The starting design is an antibody Fv with no reliably predicted way of sitting on its target, the ribosomal silencing factor RsfS from Synergistaceae. All structures and binding outcomes here are computed, not measured.

Target sequence: MSSVEPMGSQIRVPDGEASESLFKRYRALGIRLMDKHAKDVTFIDVRNTLGVADLFVIVTALNDVHMDALEAEAEEYLESHFDSIRREGEDSRRWRLLDAGDVVVHIFSRDARDFYRIEKIWGDSEVMTFEDPDA

Starting design: VH: QITLKESGPTLVKPTQTLTLTCTFSGFSLGGRPVMVSWIRQPPGKALEWLASIPNIYLKNNNPSLKSRLTVTKDTSKNQVVLTMTNMDPVDTATYYCARFDETPDGPVGFAVWGQGTLVTVSS VL: DIQMTQSPSSLSTSVGDRVTITCRASQGISNSLAWYQQKPGKAPKLLIYAASSLQSGVASRFSGSGSGTDFTFTISSLQPEDVATYFCQQYRSSILTFGQGTKLEIK

Structure prediction before any mutation:
């Protein structure tokens, strides 16, 4: 079924893309990150709050090497689905981000995630947390 | 040496919008997430935190002022900008920008401050 | 918001004396507390972070202690250059708050 496009400065178009549909569209990214043992893999629907992105993907790395691996995995996914990626914190051991426009991946150390409490700041947004039964 | 410097008008009239720029030397805002904050101090009074911006996707404003405040970070210019609407004489204060430092072991606090700029709001 | 209450509001004492300033948080902040010194016309200077850790380049006569809600800042032997206003600040919450300050003077 075709989607309804916004026309200029019109109000939000009623469509079938609830947060669940948005999360389903990017579920493969979440699964790939969990397969690399990312912790607390979390999707946040930021369409109504930020206005420049649709989805935040937030993960926790256990150490520097793990952060490098998660960054590489996220980068591979994003490069295969988007035209370009903007990066912040490439040298960081605490917080890196990969910005593909519609999707922004945040990779935190545990301590940095706890300090910034990014989920609390977005507390009114719809959130999905991935669970791995084998973990 | 890492330095921060505030720039902008020192006198504004009530109802006007204040725009202040914090310019960084000795480190790059794009190299790693670095939280920059605006903090003000009315003459003879306590410090009041206004806003923080670690990156463009995570902005945090003082709830008592949040509708009046906009903070942005321009990594290409090594700058952070504060905009505060509807200025009032009670907003007369010295305005500081400051960098919140972190190490792998945890947060350190505001280790680097600008010199501050006094903004007077009067007719 | 986490409120920070300092005590005393002002203090006058002699060179060489031990100075103690307290700070109380309205709710638990673990050790996420910093102490700053501010001289007239100058920006604050970080002295202590994580409640008890001395910032690089800060004299060893300055110290801090405490955890949870009750914190203490100490100058072991007051020097003339320590005349300033001292502030505590919590960074447990992303909504940052400062104590109201303690003015320290020499008799």
């Amino acid at each position: 079924m075709s989607s309804v496009e916004p026309m200029g400065s019109q109000i939000r178009v009623p469509d079938g893309e609830a947060s669940e549909s948005l999360f389903k569209r990017y579920r493969a990214l979440g699964i790939r990150l969990m397969d690399k043992h990312a912790k607390d893999v979390t999707f946040i629907d930021v369409r109504n709050t930020l206005g420049v992105a649709d989805l935040f993907v937030i993960v926790t790395a256990l150490n520097d090497v793990h952060m490098d691996a998660l960054e590489a995995e996220a980068e591979e996914y994003l490069e295969s689905h988007f035209d370009s990626i903007r990066r912040e914190g490439e040298d960081s051991r605490r917080w890196r981000l990969l910005d593909a426009g519609d999707v922004v991946v945040h990779i935190f150390s545990r301590d940095a995630r706890d300090f910034y409490r990014i989920e609390k700041i977005w507390g009114d947004s719809e959130v999905m947390t991935f669970e791995d039964p084998d973990a | 040496q890492i330095t921060l410097k505030e720039s902008g008008p020192t006198l504004v009239k009530p109802t006007q919008t204040l725009t202040l720029t914090c310019t960084f030397s000795g480190f790059s805002l794009g190299g790693r997430p670095v939280m920059v904050s605006w903090i003000r101090q009315p003459p003879g009074k306590a410090l009041e935190w206004l806003a923080s911006i670690p990156n463009i996707y995570l902005k945090n404003n003082n709830p008592s002022l949040k509708s009046r405040l906009t903070v942005t970070k321009d990594t290409s210019k090594n700058q952070v900008v504060l905009t505060m609407t509807n200025m009032d004489p009670v907003d007369t204060a010295t305005y500081y920008c400051a960098r919140f430092d972190e190490t792998p072991d945890g947060p350190v606090g505001f280790a680097v401050w600008g010199q501050g700029t006094l903004v007077t709001v009067s007719s | 918001d986490i409120q920070m209450t300092q005590s005393p509001s002002s203090l006058s004492t002699s060179v060489g004396d031990r100075v103690t300033i307290t700070c109380r948080a309205s709710q638990g902040i673990s050790n996420s507390l910093a102490w700053y010194q501010q001289k007239p016309g100058k920006a604050p200077k970080l002295l202590i972070y994580a409640a008890s850790s001395l910032q690089s380049g800060v004299a060893s006569r300055f110290s801090g202690s405490g955890s949870g809600t009750d914190f203490t800042f100490t100058i072991s032997s007051l020097q003339p250059e320590d005349v300033a206003t001292y502030f505590c600040q919590q960074y447990r919450s992303s909504i940052l708050t400062f104590g109201q300050g303690t003015k320290l003077e020499i008799k």

HC and LC mark the binder's heavy and light chains, and numbering runs sequentially along each chain. Each trial mutates the incumbent, the best design so far, and only improvements are carried forward.

In trial 1, the variant with HC G30L and HC E102F is a weaker predicted binder than the start. It adds hydrophobic bulk to CDR-H1 and CDR-H3 at the cost of a flexible glycine and a negative charge. Neither design has a trustworthy pose, and the two effects cannot be separated.

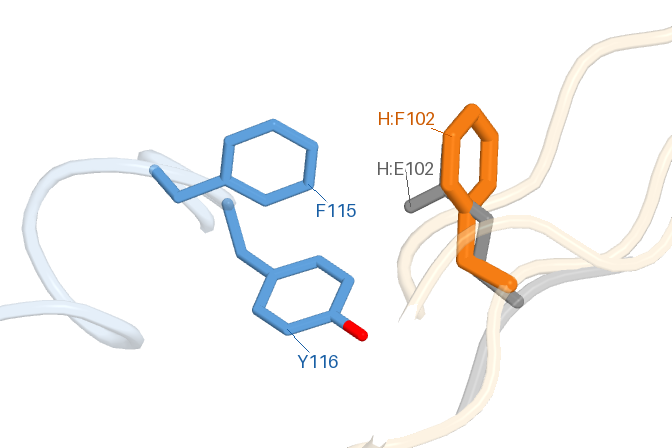
HC E102F near target Phe115 and Tyr116, with the old binder laid onto the new pose (old side chain gray, new orange, target residues blue). Only one of the repeated predictions is pictured each time, with dashes for its possible hydrogen bonds; the text counts only contacts that most of the models share.

In trial 2, HC R32L seems to leave predicted affinity where it was. This CDR-H1 side chain goes from charged to hydrophobic, but the pose is too uncertain to assign it contacts.

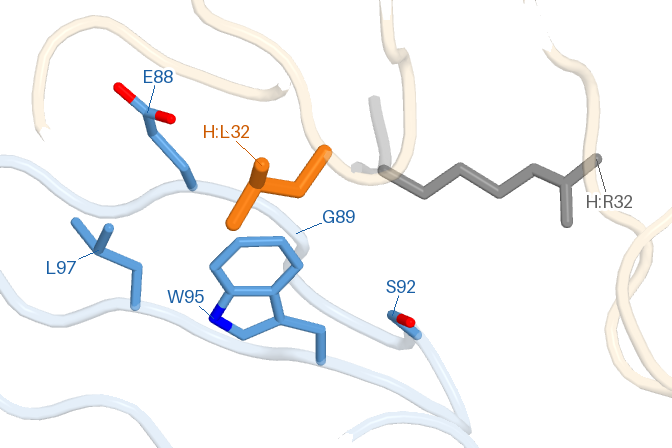
HC R32L with target Glu88, Gly89, Ser92, Trp95 and Leu97.

Carrying HC M35I and LC R92E in trial 3, the binder is expected to attach less firmly. CDR-H1 gains a β-branched side chain and a CDR-L3 charge is reversed. Either could be responsible, and there are no dependable contacts to consult.

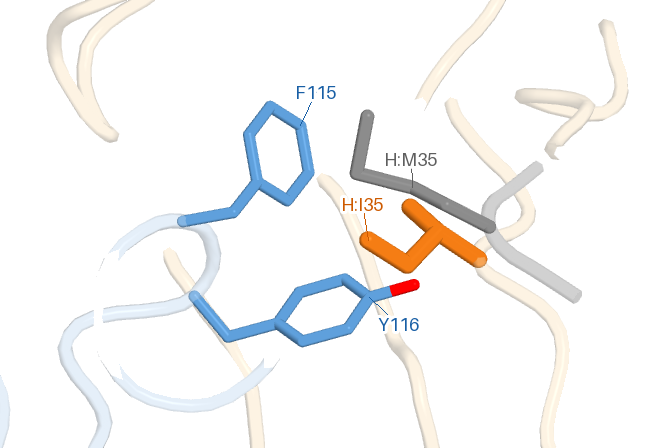
HC M35I with target Phe115 and Tyr116.

Trial 4 pairs HC Y57F with HC P104M, giving a weaker predicted binder than the incumbent. CDR-H2 loses a hydroxyl and CDR-H3 loses proline's backbone restraint. With the docking unresolved, the cause stays open.

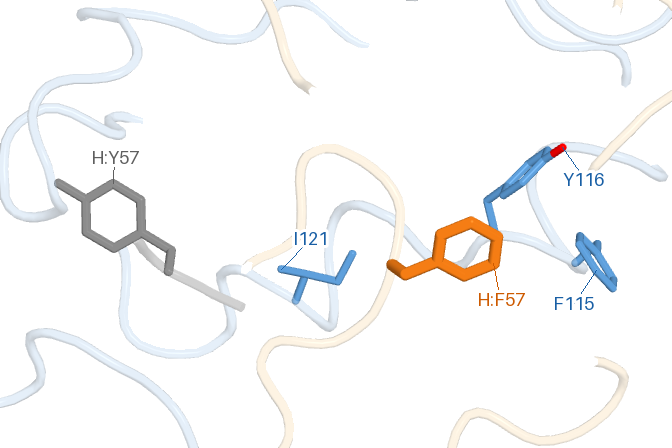
HC Y57F with target Phe115, Tyr116 and Ile121, the old binder laid onto the new pose.

In trial 5, HC G31E appears to leave modelled affinity about level. Adding an acid to CDR-H1 does not settle the pose, and the start remains the incumbent.

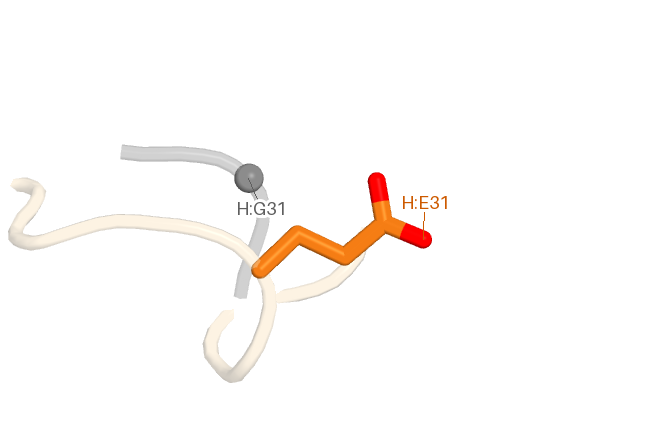
HC G31E, with no target residue near enough to draw.

With HC G31R and LC S93N in trial 6, the binder is predicted to attach more firmly, and it becomes the incumbent. A credible pose now emerges: HC Arg31 grazes target Gly89 and Glu90 in an acidic loop, while LC Asn93 in CDR-L3 rests against target Arg117. Arginine plausibly suits that loop, but neither mutation can be credited alone.

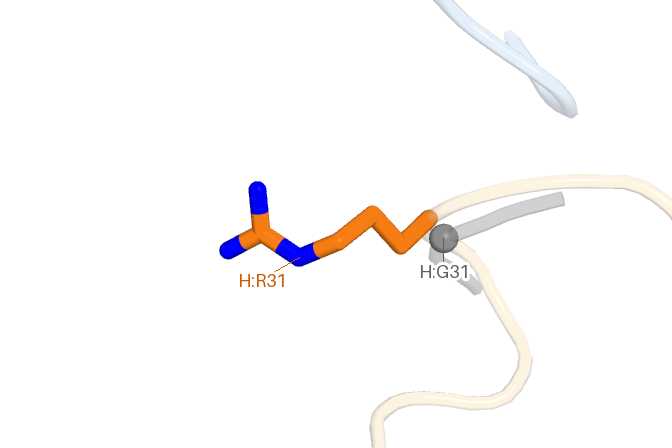
HC G31R, with no target residue within drawing distance.

In trial 7, the variant with HC F100L and LC R92K is computed to be an equivalent binder. In CDR-H3, leucine lies against target Phe115 as phenylalanine did, and LC Lys92 keeps arginine's marginal contact with the same ring. Elsewhere, HC Arg31 gains a salt bridge to target Glu90 and HC Tyr57 loses a hydrogen bond to target Arg86, changes that may offset each other.

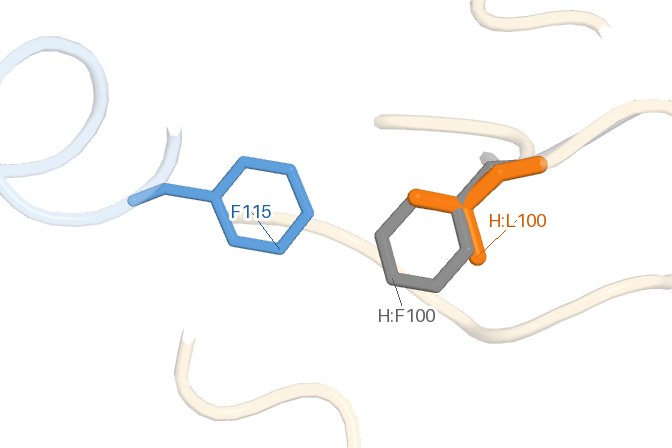
HC F100L with target Phe115.

In trial 8, HC F100R lowers predicted affinity. Where phenylalanine lay against target Phe115, the variant cannot be placed reliably at all. A charged group is probably a poor partner for that hydrophobic ring.

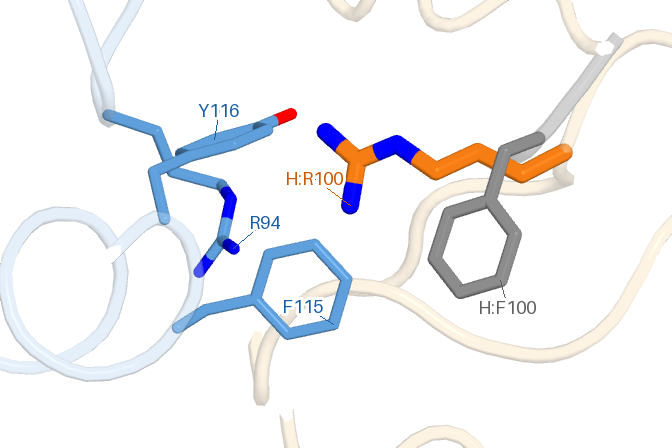
HC F100R laid onto the earlier design's pose, with target Arg94, Phe115 and Tyr116.

Carrying HC F100V in trial 9, the binder is expected to hold less firmly, and the pose again becomes uncertain. Since leucine was tolerated, albeit alongside another mutation, the position seems to need a hydrophobic side chain long enough to reach target Phe115, though not necessarily an aromatic one.

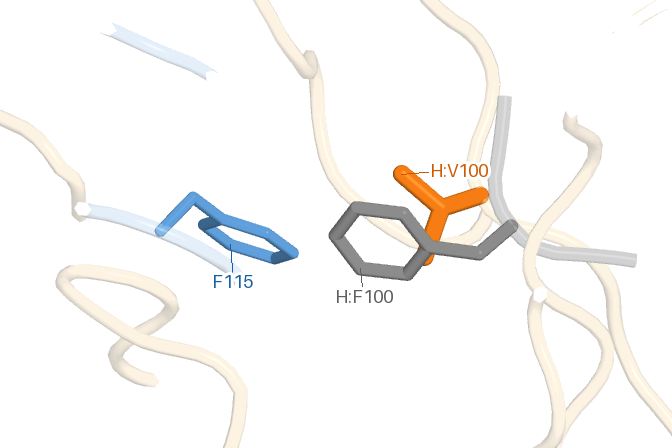
HC F100V with target Phe115.

The HC T103N variant of trial 10 matches the incumbent in predicted binding. Both small polar side chains only skim target Arg94 from CDR-H3. Neighbouring HC Glu102 loses its hydrogen bond to target Tyr116 at no evident cost.

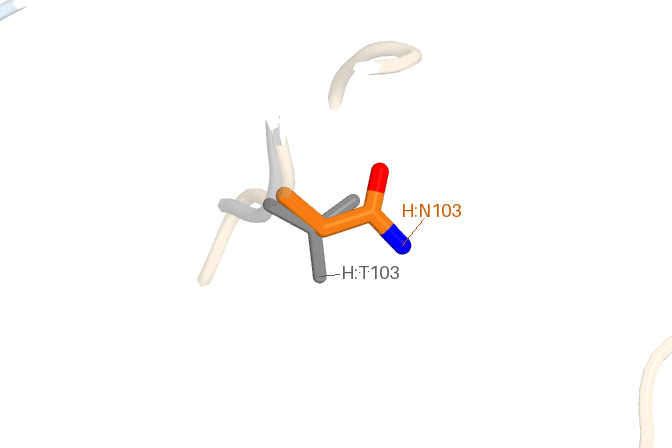
HC T103N, with no target residue close enough to show.

In trial 11, HC P33G raises predicted affinity and is kept. Proline sat against target Glu88 and Gly89, which glycine hardly reaches, but other contacts form. HC Arg31 settles against target Glu90, HC Met35 meets target Tyr116, and HC Ile56 gains a backbone hydrogen bond to target Glu88. Hydrogen bonds from HC Tyr57 to target Arg86 and from HC Glu102 to target Tyr116 are lost. Removing the rigid ring may let CDR-H1 and its neighbours seat better.

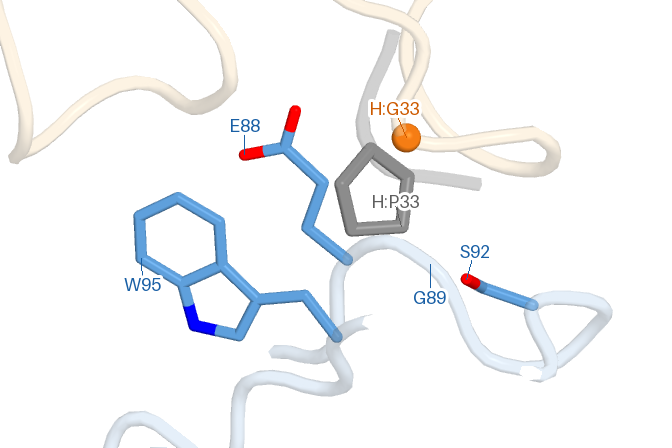
HC P33G with target Glu88, Gly89, Ser92 and Trp95.

With HC R31T in trial 12, the binder is modelled to attach about as firmly. Arginine's packing and salt bridges with target Glu90 and Asp91 give way to backbone-to-backbone hydrogen bonds with the same pair. The positive charge therefore looks dispensable when the main chain can engage this loop.

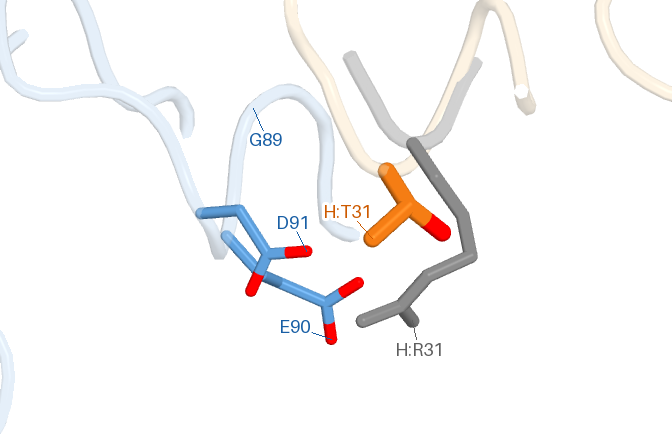
HC R31T with target Gly89, Glu90 and Asp91.

In trial 13, the LC N93R variant is predicted to bind on a par with the incumbent. Asparagine contacted target Phe115 and Arg117, whereas arginine keeps only the latter and brings like charges together. LC Ser94 also loses a hydrogen bond to the backbone of target Phe115. These changes look unfavourable, so the contacts do not explain the tie.

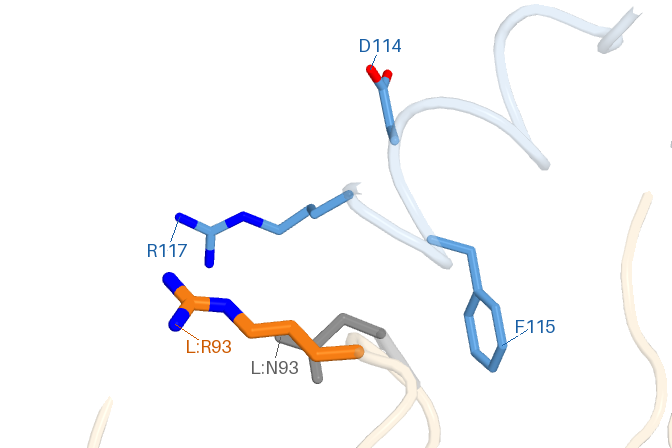
LC N93R with target Asp114, Phe115 and Arg117.

In trial 14, HC G33A seems to leave computed affinity unchanged. Alanine trades glycine's faint contacts with target Glu88 and Gly89 for packing against target Trp95, while HC Arg31 loses its packing against target Glu90. As both small residues serve, proline's drawback was probably its ring.

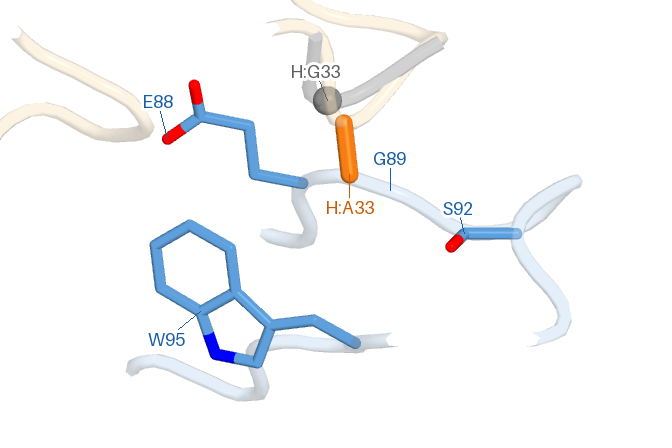
HC G33A with target Glu88, Gly89, Ser92 and Trp95.

Carrying LC Y91M and LC I95E in trial 15, the binder is expected to attach with similar firmness. Methionine, like tyrosine, only brushes target Phe115. Isoleucine scarcely reached target Arg117, but glutamate lies against it and forms salt bridges with it and target Lys120, while LC Leu96 gains contact with target Phe115. The cost of desolvating the charges may cancel the gains.

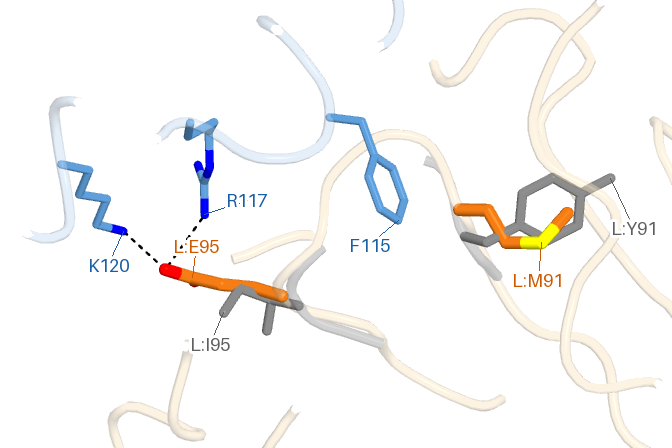
LC I95E and LC Y91M with target Phe115, Arg117 and Lys120.

In trial 16, the HC R32S variant is a far stronger predicted binder and becomes the incumbent. Serine and arginine both make only glancing contact with target Gly89 and Ser92, while over in CDR-H2, HC Leu58 shifts from target Ile121 to Phe108. The local contacts do not account for so large a gain. A small polar residue may let the loop settle, which would fit leucine's lack of effect, although that was tested in a different background.

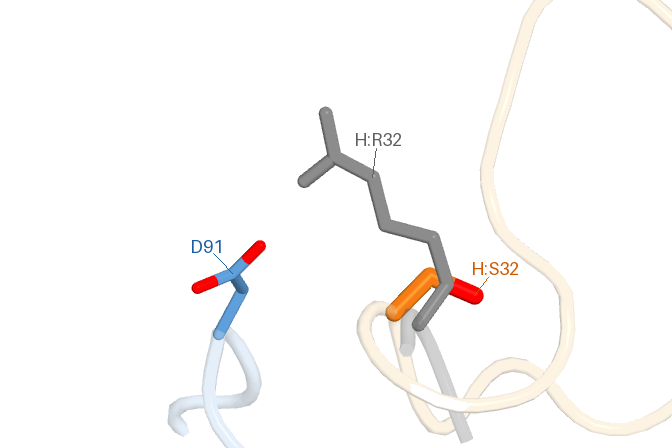
HC R32S with target Asp91.

In trial 17, HC P54A leaves predicted affinity higher and is retained. Proline contacted target Tyr116, and alanine reaches target Trp95 as well. HC Leu58 also meets that tryptophan and LC Asn93 gains a hydrogen bond to target Arg117, though HC Ile56 loses its backbone bond to target Glu88. A less constrained CDR-H2 may fit the aromatic surface more closely.

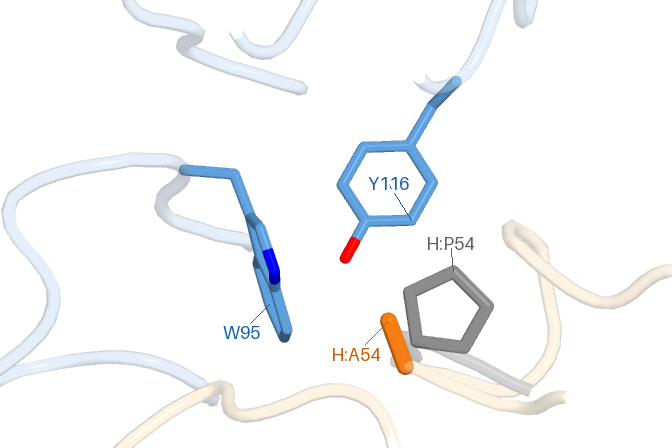
HC P54A with target Trp95 and Tyr116.

The best design overall carries HC G31R, R32S, P33G and P54A together with LC S93N. It is predicted to bind far better than the start, through a confidently modelled interface.

Final design: VH: QITLKESGPTLVKPTQTLTLTCTFSGFSLGRSGVMVSWIRQPPGKALEWLASIANIYLKNNNPSLKSRLTVTKDTSKNQVVLTMTNMDPVDTATYYCARFDETPDGPVGFAVWGQGTLVTVSS VL: DIQMTQSPSSLSTSVGDRVTITCRASQGISNSLAWYQQKPGKAPKLLIYAASSLQSGVASRFSGSGSGTDFTFTISSLQPEDVATYFCQQYRNSILTFGQGTKLEIK

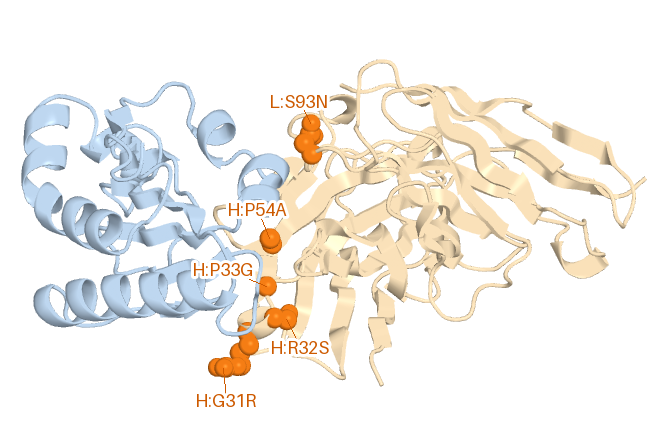
The whole final complex, with the target pale blue, the binder pale orange and side chains that differ from the start as orange spheres.

The predictions favor a binder that covers the target's aromatic surface with hydrophobic side chains. HC Met35 and LC Ser94 lie against target Phe115 and Tyr116, and HC Leu58 spans target Trp95, Phe108, Tyr116 and Ile118. HC position 100 calls for phenylalanine or leucine against target Phe115. HC Tyr57 lies across the target's strands, contacting Phe56, Leu97, Val104 and His106 and hydrogen bonding to Asp99, though no trial isolates its contribution.

Around this core, the models favor polar partners. HC Gly30 and Arg31 pair with the backbone of target Gly89 to Asp91, and threonine can stand in for the arginine. HC Glu102 and framework HC Lys73 form salt bridges with target Arg94 and Glu88 respectively, and LC Asn93 hydrogen bonds to target Arg117. Extra salt bridges do not necessarily help.

The clearest predicted gains come from small residues in the heavy-chain loops: serine at HC 32, glycine or alanine at HC 33, and alanine at HC 54. The choices to avoid are arginine at HC 32, proline at HC 33 or 54, and a charged or short side chain at HC 100.